# Fitting a nanobody to a hydrophobic patch and an acidic tail

This site on a PIN domain-containing protein from Streptosporangiaceae poses two chemical problems at once. It has nonpolar side chains that benefit from being covered, and beside them acidic groups that are costly to remove from water unless they find polar partners. The binder here, a nanobody (VHH), has to accommodate both. All the structures and binding effects below are predicted by computation, and none has been measured.

Target sequence: MIPFGYVLDDTVLIELGRFDLDLHRFILMLDQGRVRTGVPAIALATAEAMLSPDQRRLIRGMMEALENIHLEVIASAAEAERLSEVLAQMEQPPDMAAAHTIAVAQHLDWPILTMSTPRWEAVKAHLPWRLELVHIHDLDD

Starting nanobody: QVQLVESGGGLVQAEGSLRLSCLVSGDVENVHALGWYRQAPGKQREFVARIILGVVIKYADSVRGRFTISKDNSKKTLYLQMGSLQPEDTAVYYCRLRSSSDYWGQGTQVTVSS

Modelled complex:
């Protein structure tokens, strides 16, 4: 009934770096409740590219302080293959942050948390499978 | 098929207590939110309390401190413990489950007499 964990997309990571206080509190409450969250490395890199050095330090500090938030890396041939399988289904040039987020979410069988449904519309239009997207603000609806 | 069945409503005197239950039946994967809403006669349905992602609890300001939302995963049941009830709490109370789909129960009547 309750998913094992959630994958954070680039829109969530950007807003964490931008000091969205409600989002910070939400992520802290997930960690306190021992809900696991995964941070795809390419989504993190993409988000940090849009942030100042101070904002990047905020994200890194939070990830170091919380026990149930984990970086999901590409450190093996298997991880690279899972990413390549998603990339093969995408229009060119591919949305690399979305691709890694999908690869992680599919492997873990976890929903994707997002701050933006429109961010995903073009990506999912041509994919052969469904994405389980959870818009954080829609849960307050 | 997913079904939500509320129970525990009734007539209670002001300052009294009630406990509402919502039994979730059927196969539901990835429950994102479970909550309670209410609709008083002549008014729009309003949020009462919600559990988000199994752990984040939110309340409407009008019920904070008086109502407690909880769940029992083994019984597939969502609860609303209502205390210090006032006539203004009179409404039909609805259980809501958000997953990839949006499910509502049929509601249970709560009536608080003065």
């Amino acid at each position: 009934m309750i998913p094992f964990g959630y994958v954070l997309d680039d829109t969530v990571l950007i807003e964490l770096g931008r000091f969205d206080l409600d989002l910070h509190r939400f992520i802290l409450m997930l960690d306190q409740g021992r809900v696991r969250t995964g941070v795809p490395a390419i989504a993190l890199a993409t988000a940090e590219a849009m942030l100042s050095p101070d904002q990047r330090r905020l994200i890194r500090g939070m990830m170091e302080a919380l026990e149930n938030i984990h970086l999901e890396v590409i450190a093996s041939a298997a991880e690279a293959e899972r990413l390549s399988e998603v990339l093969a289904q995408m229009e060119q040039p591919p949305d690399m942050a979305a691709a890694h987020t999908i690869a992680v979410a599919q492997h873990l069988d976890w929903p994707i948390l997002t701050m933006s449904t429109p961010r995903w519309e073009a990506v999912k239009a041509h994919l052969p499978w469904r994405l389980e997207l959870v818009h954080i603000h829609d849960l307050d609806d | 098929q997913v079904q939500l069945v509320e129970s525990g409503g009734g007539l209670v005197q002001a300052e009294g207590s009630l406990r509402l239950s919502c039994l979730v039946s059927g196969d539901v994967e990835n429950v994102h939110a479970l909550g309670w809403y209410r609709q008083a006669p002549g008014k729009q349905r309003e949020f009462v309390a919600r559990i988000i992602l199994g752990v984040v609890i939110k309340y409407a300001d009008s019920v904070r401190g008086r109502f407690t939302i909880s769940k029992d995963n083994s019984k597939k049941t969502l609860y609303l413990q209502m205390g210090s009830l006032q006539p203004e709490d009179t409404a039909v109370y609805y259980c809501r489950l958000r997953s990839s789909s949006d499910y509502w129960g049929q509601g249970t009547q709560v009536t608080v007499s003065s």

Residues are numbered sequentially along each chain, without an antibody numbering scheme. In the starting model, the binder's CDR2 loop lays I52, L53, V55 and V56 against a patch that includes target F26, M29, L30 and L139. Binder R50, K58, R96 and R98 meet the target's acidic tail, D138 to D141, while CDR1 reaches the target's N-terminus and E132. Each trial mutates the best design so far, called the baseline, and is compared with it.

## Trial 1: S100Y

S100Y, in CDR3, is predicted to diminish binding. The serine only grazes target E132, and the variant cannot be placed reliably on the target, so its new contacts are unknown. A bulky aromatic ring may be a poor match for this charged neighborhood.

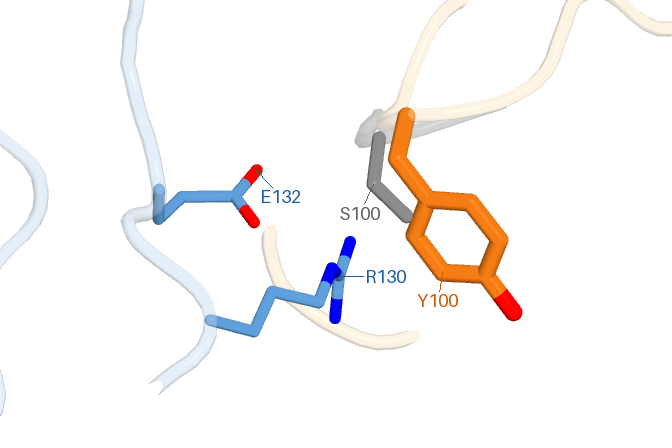
S100Y beside target R130 and E132, with the old side chain gray, the new one orange and target residues blue, as in all the close-ups. In every panel, a dashed line is a polar contact in that particular model; the text follows the consensus of the predictions, so the two can differ.

## Trial 2: A33S

With A33S in CDR1, predicted binding is weaker. The alanine's methyl group lies just within reach of target L139. There is no dependable model of the serine complex, but a hydroxyl next to leucine could lose its water without gaining a hydrogen bond.

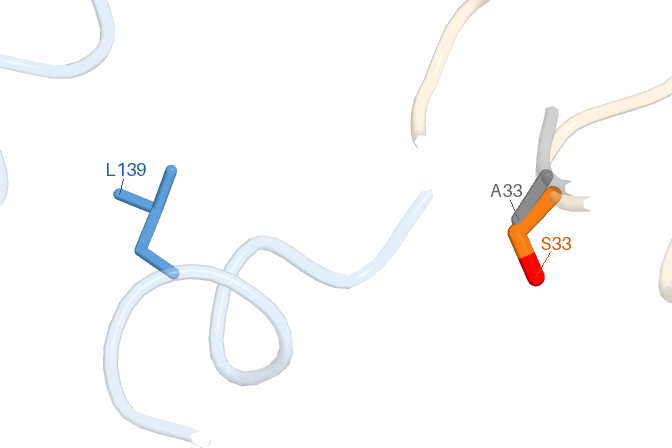
A33S and target L139.

## Trial 3: K58Y

The CDR2 mutation K58Y is predicted to be damaging. The lysine rests against target D140 and forms a salt bridge with it. Where the tyrosine would sit is uncertain, but a neutral side chain cannot replace that charge pair, which may explain the loss.

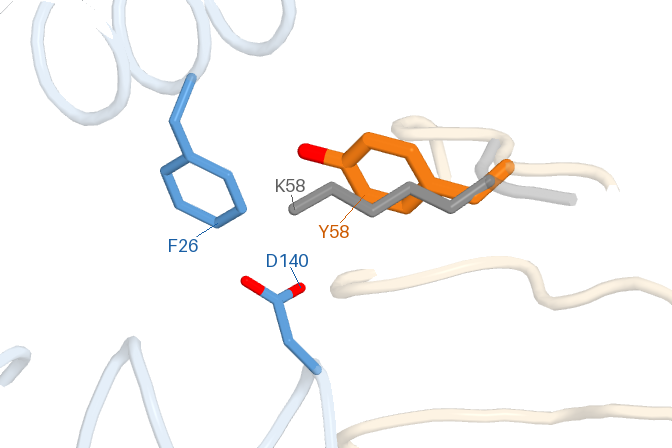
K58Y with target F26 and D140.

## Trial 4: G54T

G54T, also in CDR2, is predicted to diminish binding. Contacts do not explain this, since the glycine has no lasting target partner and the variant's placement is unresolved. The loop may need a backbone shape that is easy for glycine and awkward for β-branched threonine.

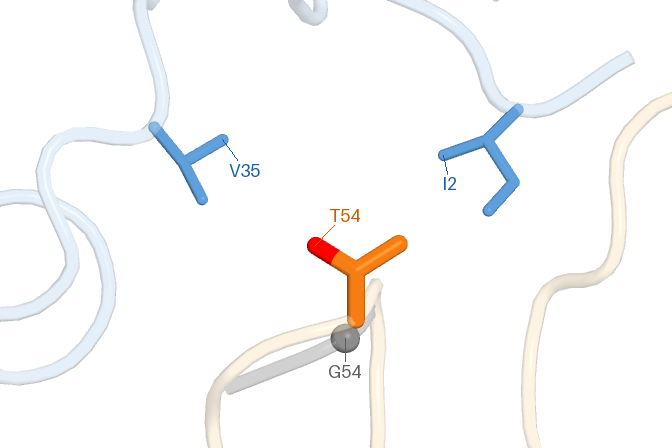
G54T near target I2 and V35.

## Trial 5: K58D

Predicted binding is weaker with K58D. This mutation reverses the charge that pairs with target D140. The model gives no trustworthy arrangement for the variant, but replacing an attraction with two neighboring carboxylates is a likely source of the penalty.

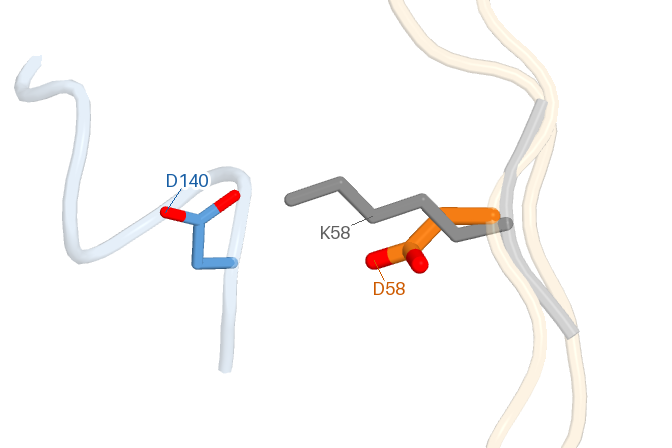
K58D and target D140.

## Trial 6: K58T

K58T is predicted to be damaging. Threonine is short and neutral, so it cannot keep the salt bridge to target D140, and its own contacts remain uncertain. Aromatic, acidic and small polar replacements have now all lost ground, which suggests that lysine's positive charge and reach are what count.

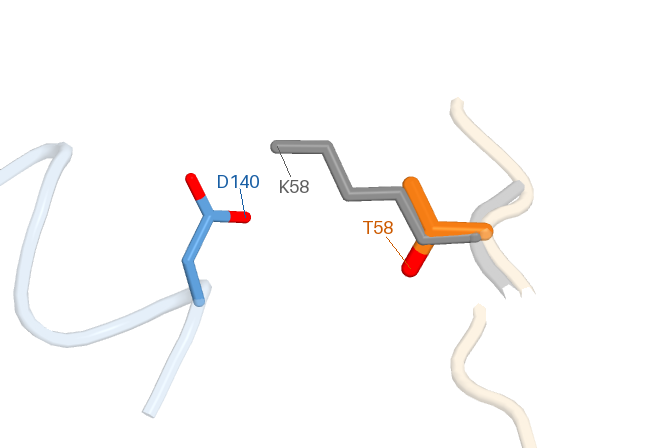
K58T and target D140.

## Trial 7: R96L

In CDR3, R96L is predicted to diminish binding. The arginine forms a salt bridge with target D141 and a hydrogen bond to its backbone. A leucine side chain can do neither, a plausible cause of the decline, although no clear binding mode emerges for the variant.

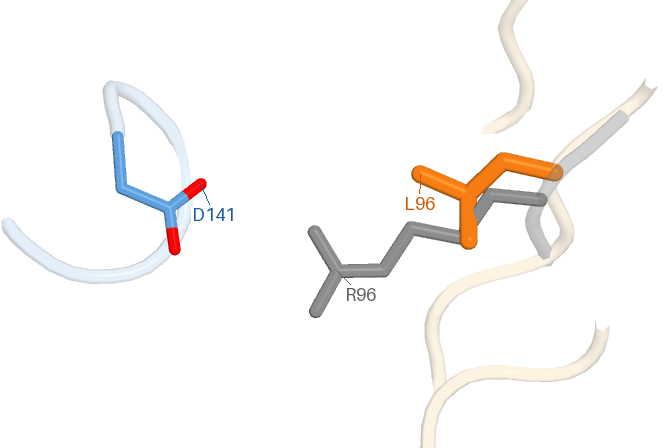
R96L and target D141.

## Trial 8: R50Y+V56I

With R50Y+V56I, both in CDR2, predicted binding is weaker. Binder R50 lies against target L139 and D140, hydrogen-bonds to their backbones and pairs with the charge of D140. Binder V56 touches target F26 and M29. The double mutant has no reliable fit, and this trial alone cannot divide the blame.

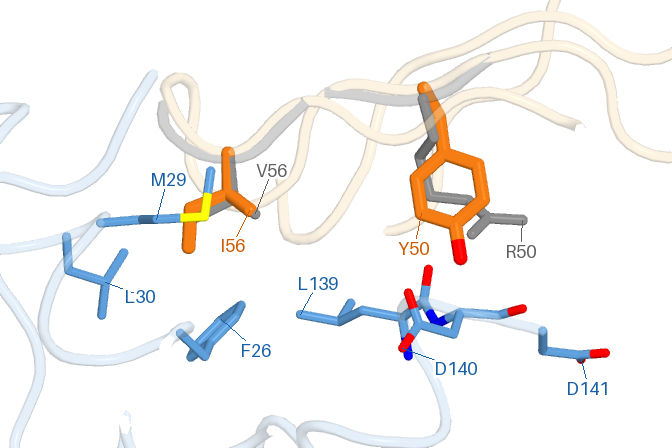
R50Y+V56I laid onto the earlier design's pose, with target F26, M29, L30 and L139 to D141.

## Trial 9: R50Y

R50Y alone is predicted to be damaging, so the preceding loss need not involve V56I. The tyrosine's contacts cannot be established. It probably falls short because a single neutral hydroxyl cannot reproduce both the arginine's hydrogen bonds to the target backbone and its salt bridge with target D140.

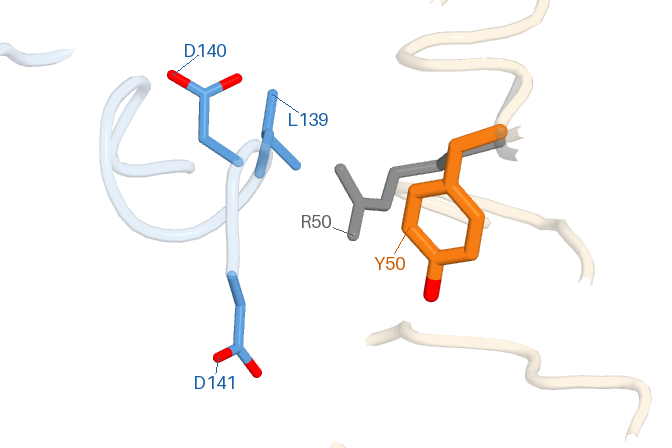
R50Y with target L139, D140 and D141.

## Trial 10: N30D+S99T

N30D+S99T is predicted to diminish binding. In CDR1, N30 sits against target P3 and P111, while S99 in CDR3 brushes target E132. A new negative charge may be unwelcome on this acidic surface, but the variant's geometry is uncertain and the two effects are not separated here.

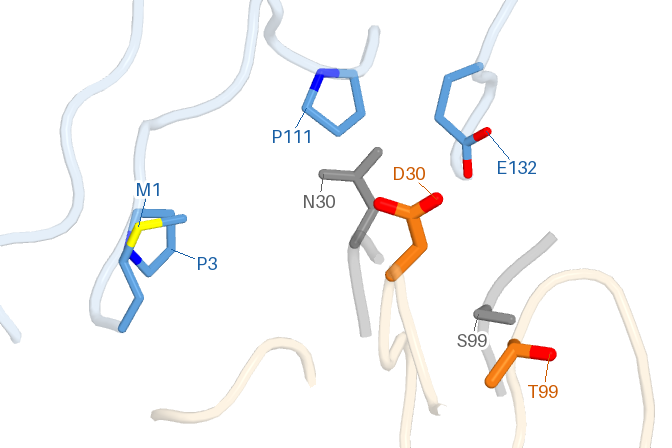
N30D+S99T with target M1, P3, P111 and E132.

## Trial 11: V56Y

Predicted binding is weaker with V56Y. The valine fits against target F26 and M29 on a helix, and no convincing placement is found for its replacement. Tyrosine may be too large for the space, or its hydroxyl too polar for these neighbors.

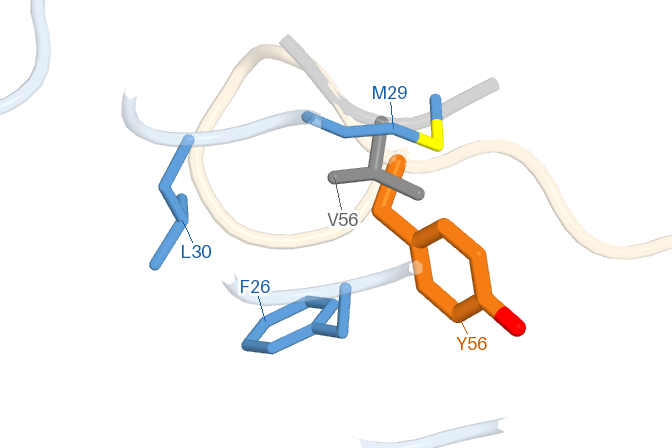
V56Y with target F26, M29 and L30.

## Trial 12: I52V+S99T

The pair I52V+S99T is predicted to be damaging. Binder I52 spans target F26 and L139, whereas binder S99 makes only glancing contact with target E132. Trimming a carbon from isoleucine could loosen the hydrophobic packing, though there is neither a dependable structure nor a lone I52V variant to confirm it.

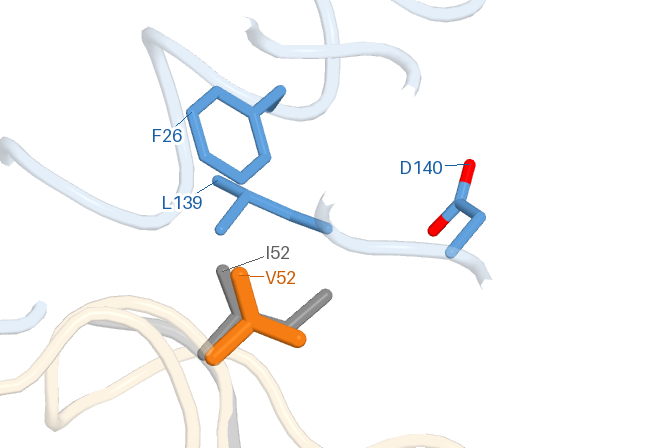
I52V with target F26, L139 and D140.

## Trial 13: N30D+A33G

N30D+A33G, both in CDR1, is predicted to diminish binding. It puts a charge on the residue touching target P3 and P111 and removes the methyl group near target L139. Either could matter, and the resulting complex is poorly defined. Both variants containing N30D fare worse, but neither isolates it. The starting design remains the baseline.

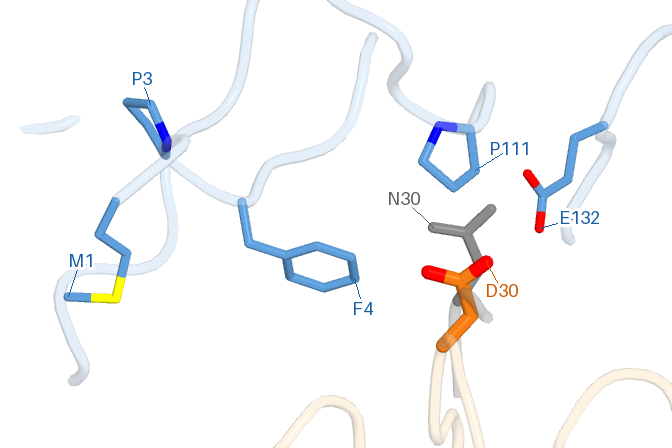
N30D with target M1, P3, F4, P111 and E132.

## Trial 14: H32Q

H32Q, in CDR1, is predicted to boost binding. The histidine hydrogen-bonds to target E132 and touches target V134 and L139, while the glutamine keeps only the V134 contact. Elsewhere, binder N30 gains a hydrogen bond to target E132, and binder R50 loses its bond to the backbone of target L139.

The direct contacts do not account for the gain. One possibility is that flexible glutamine lets the loop settle more comfortably, with its neighbor taking over the polar contact. H32Q enters the baseline.

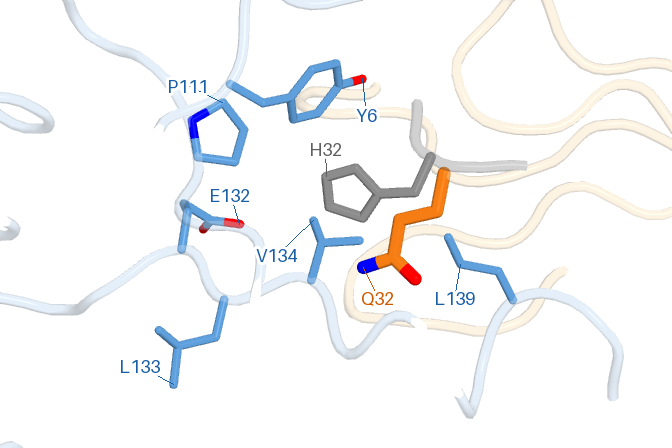
H32Q with target Y6, P111, E132, L133, V134 and L139.

## Trial 15: G54M+R98T

With G54M+R98T, predicted binding is much weaker. In the baseline, binder G54 just reaches target I2, while R98 in CDR3 hydrogen-bonds to the backbone of target D138 and forms a salt bridge with target D141. The variant yields no credible complex. Losing a grip on the acidic tail and restricting a glycine position could both contribute, and neither mutation is kept.

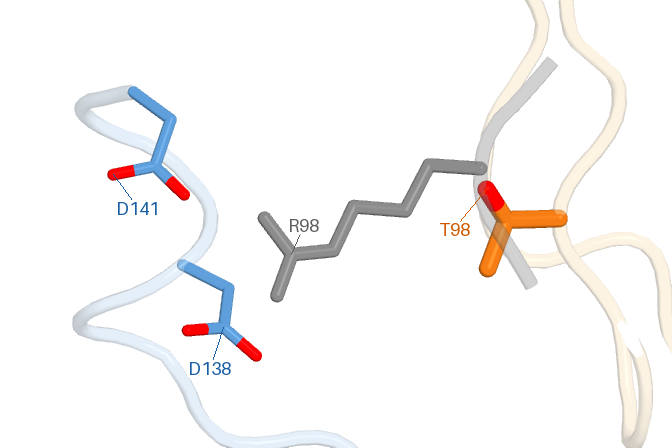
R98T with target D138 and D141.

## Trial 16: A33V

A33V is predicted to be advantageous. The alanine has no persistent target contact in this baseline, whereas valine reaches target L139. Binder V31 also gains contact with target I2. A somewhat larger nonpolar group seems to fill space beside the leucine, a reading consistent with the losses for serine and for the pair containing glycine. The baseline becomes H32Q+A33V.

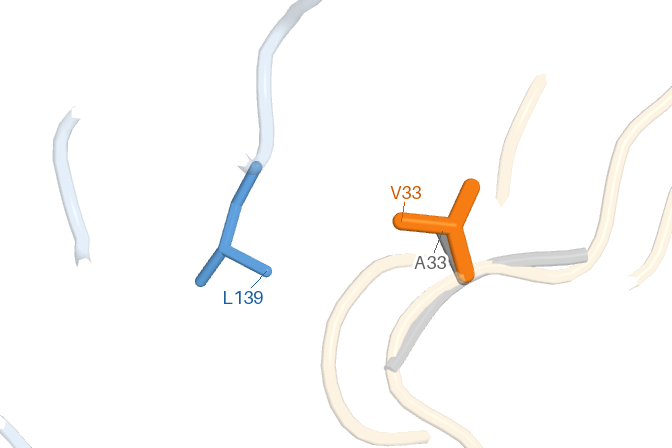
A33V and target L139.

## Trial 17: S99T

S99T is predicted to be tolerated, leaving binding about the same. Neither serine nor threonine holds a target contact here, although binder N30 loses a backbone hydrogen bond with target M1. This hints that N30D and I52V drive the losses in trials 10 and 12, with the caution that those use a different baseline. S99T is not carried forward.

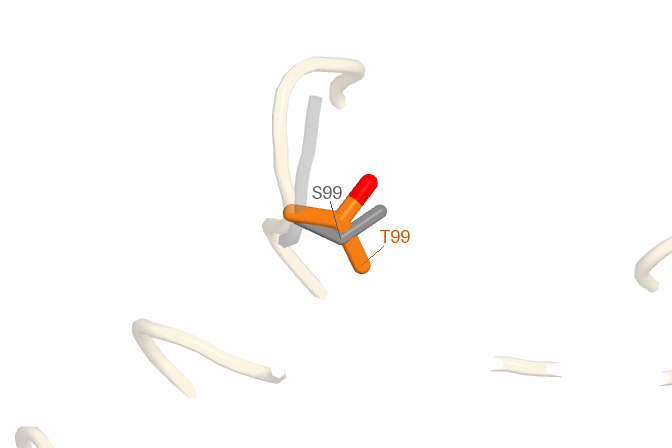
S99T, with no target residue close enough to be drawn.

## Trial 18: V56I+S100R

With V56I+S100R, predicted binding is stronger. Isoleucine keeps the valine's contacts with target F26 and M29 and adds target L30, although binder I52 loses contact with target F26. At binder position 100, a serine with no steady partner gives way to an arginine that forms a salt bridge with target E132. It also lies against target R130, bringing like charges close.

Wider coverage of the helix, the new charge pair, or both may outweigh these costs. Neither mutation is tested alone, so neither can take the credit, and both enter the baseline.

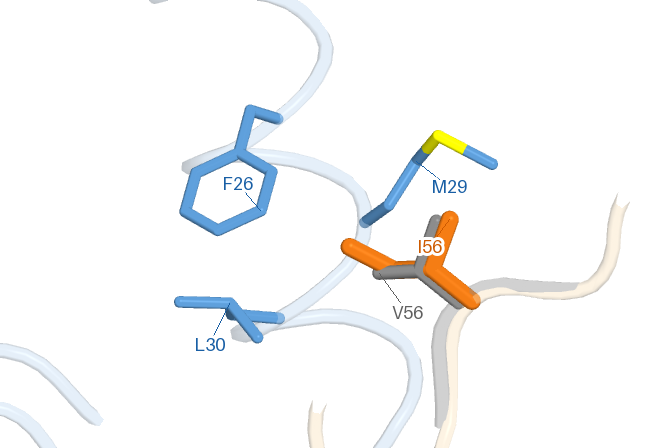
V56I with target F26, M29 and L30.

## The resulting design

The best design is H32Q+A33V+V56I+S100R. Its predicted binding is far stronger than that of the starting nanobody, and its interface is modelled with confidence.

Final sequence: QVQLVESGGGLVQAEGSLRLSCLVSGDVENVQVLGWYRQAPGKQREFVARIILGVIIKYADSVRGRFTISKDNSKKTLYLQMGSLQPEDTAVYYCRLRSRSDYWGQGTQVTVSS

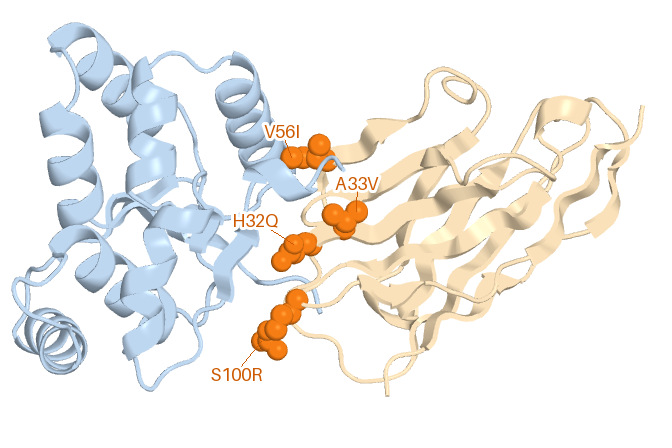
The whole final complex, with the target pale blue, the binder pale orange and the side chains that differ from the start as orange spheres.

## What this target wants from a binder

The predictions favor medium-sized aliphatic side chains over the hydrophobic patch. Binder L53, V55 and I56 together cover target Y6, F26, M29, L30 and V35, while binder V33, I52 and L53 gather around target L139. Valine at binder position 33 has direct support from a single mutation. The case for L53 and V55 rests on modelled contacts alone.

Around the acidic groups, the predictions favor long, positively charged side chains. In the final model, binder R50 and K58 pair with target D140, binder R98 with target D138, and binder R100 with target E132. The evidence is clearest for positions 50 and 58, where single replacements are predicted to be damaging. Binder R96 also seems worth keeping given trial 7, although its contacts with target D141 are absent from the final model.

In CDR1, the favored pattern is neutral and polar at positions 30 and 32. Binder Q32 rests against target V134 and L139, binder N30 hydrogen-bonds to target E132, and the backbones of binder N30 and V31 bond to that of target M1.

The predictions argue against removing the binder's positive charges near the tail, and against tyrosine at 56 or 100, serine at 33 and threonine in place of G54. With less certainty, they also disfavor an acid at 30 and a shorter side chain at 52. Overall, they favor a binder that keeps its charge pairs and extends its nonpolar contact by a carbon or two at a time.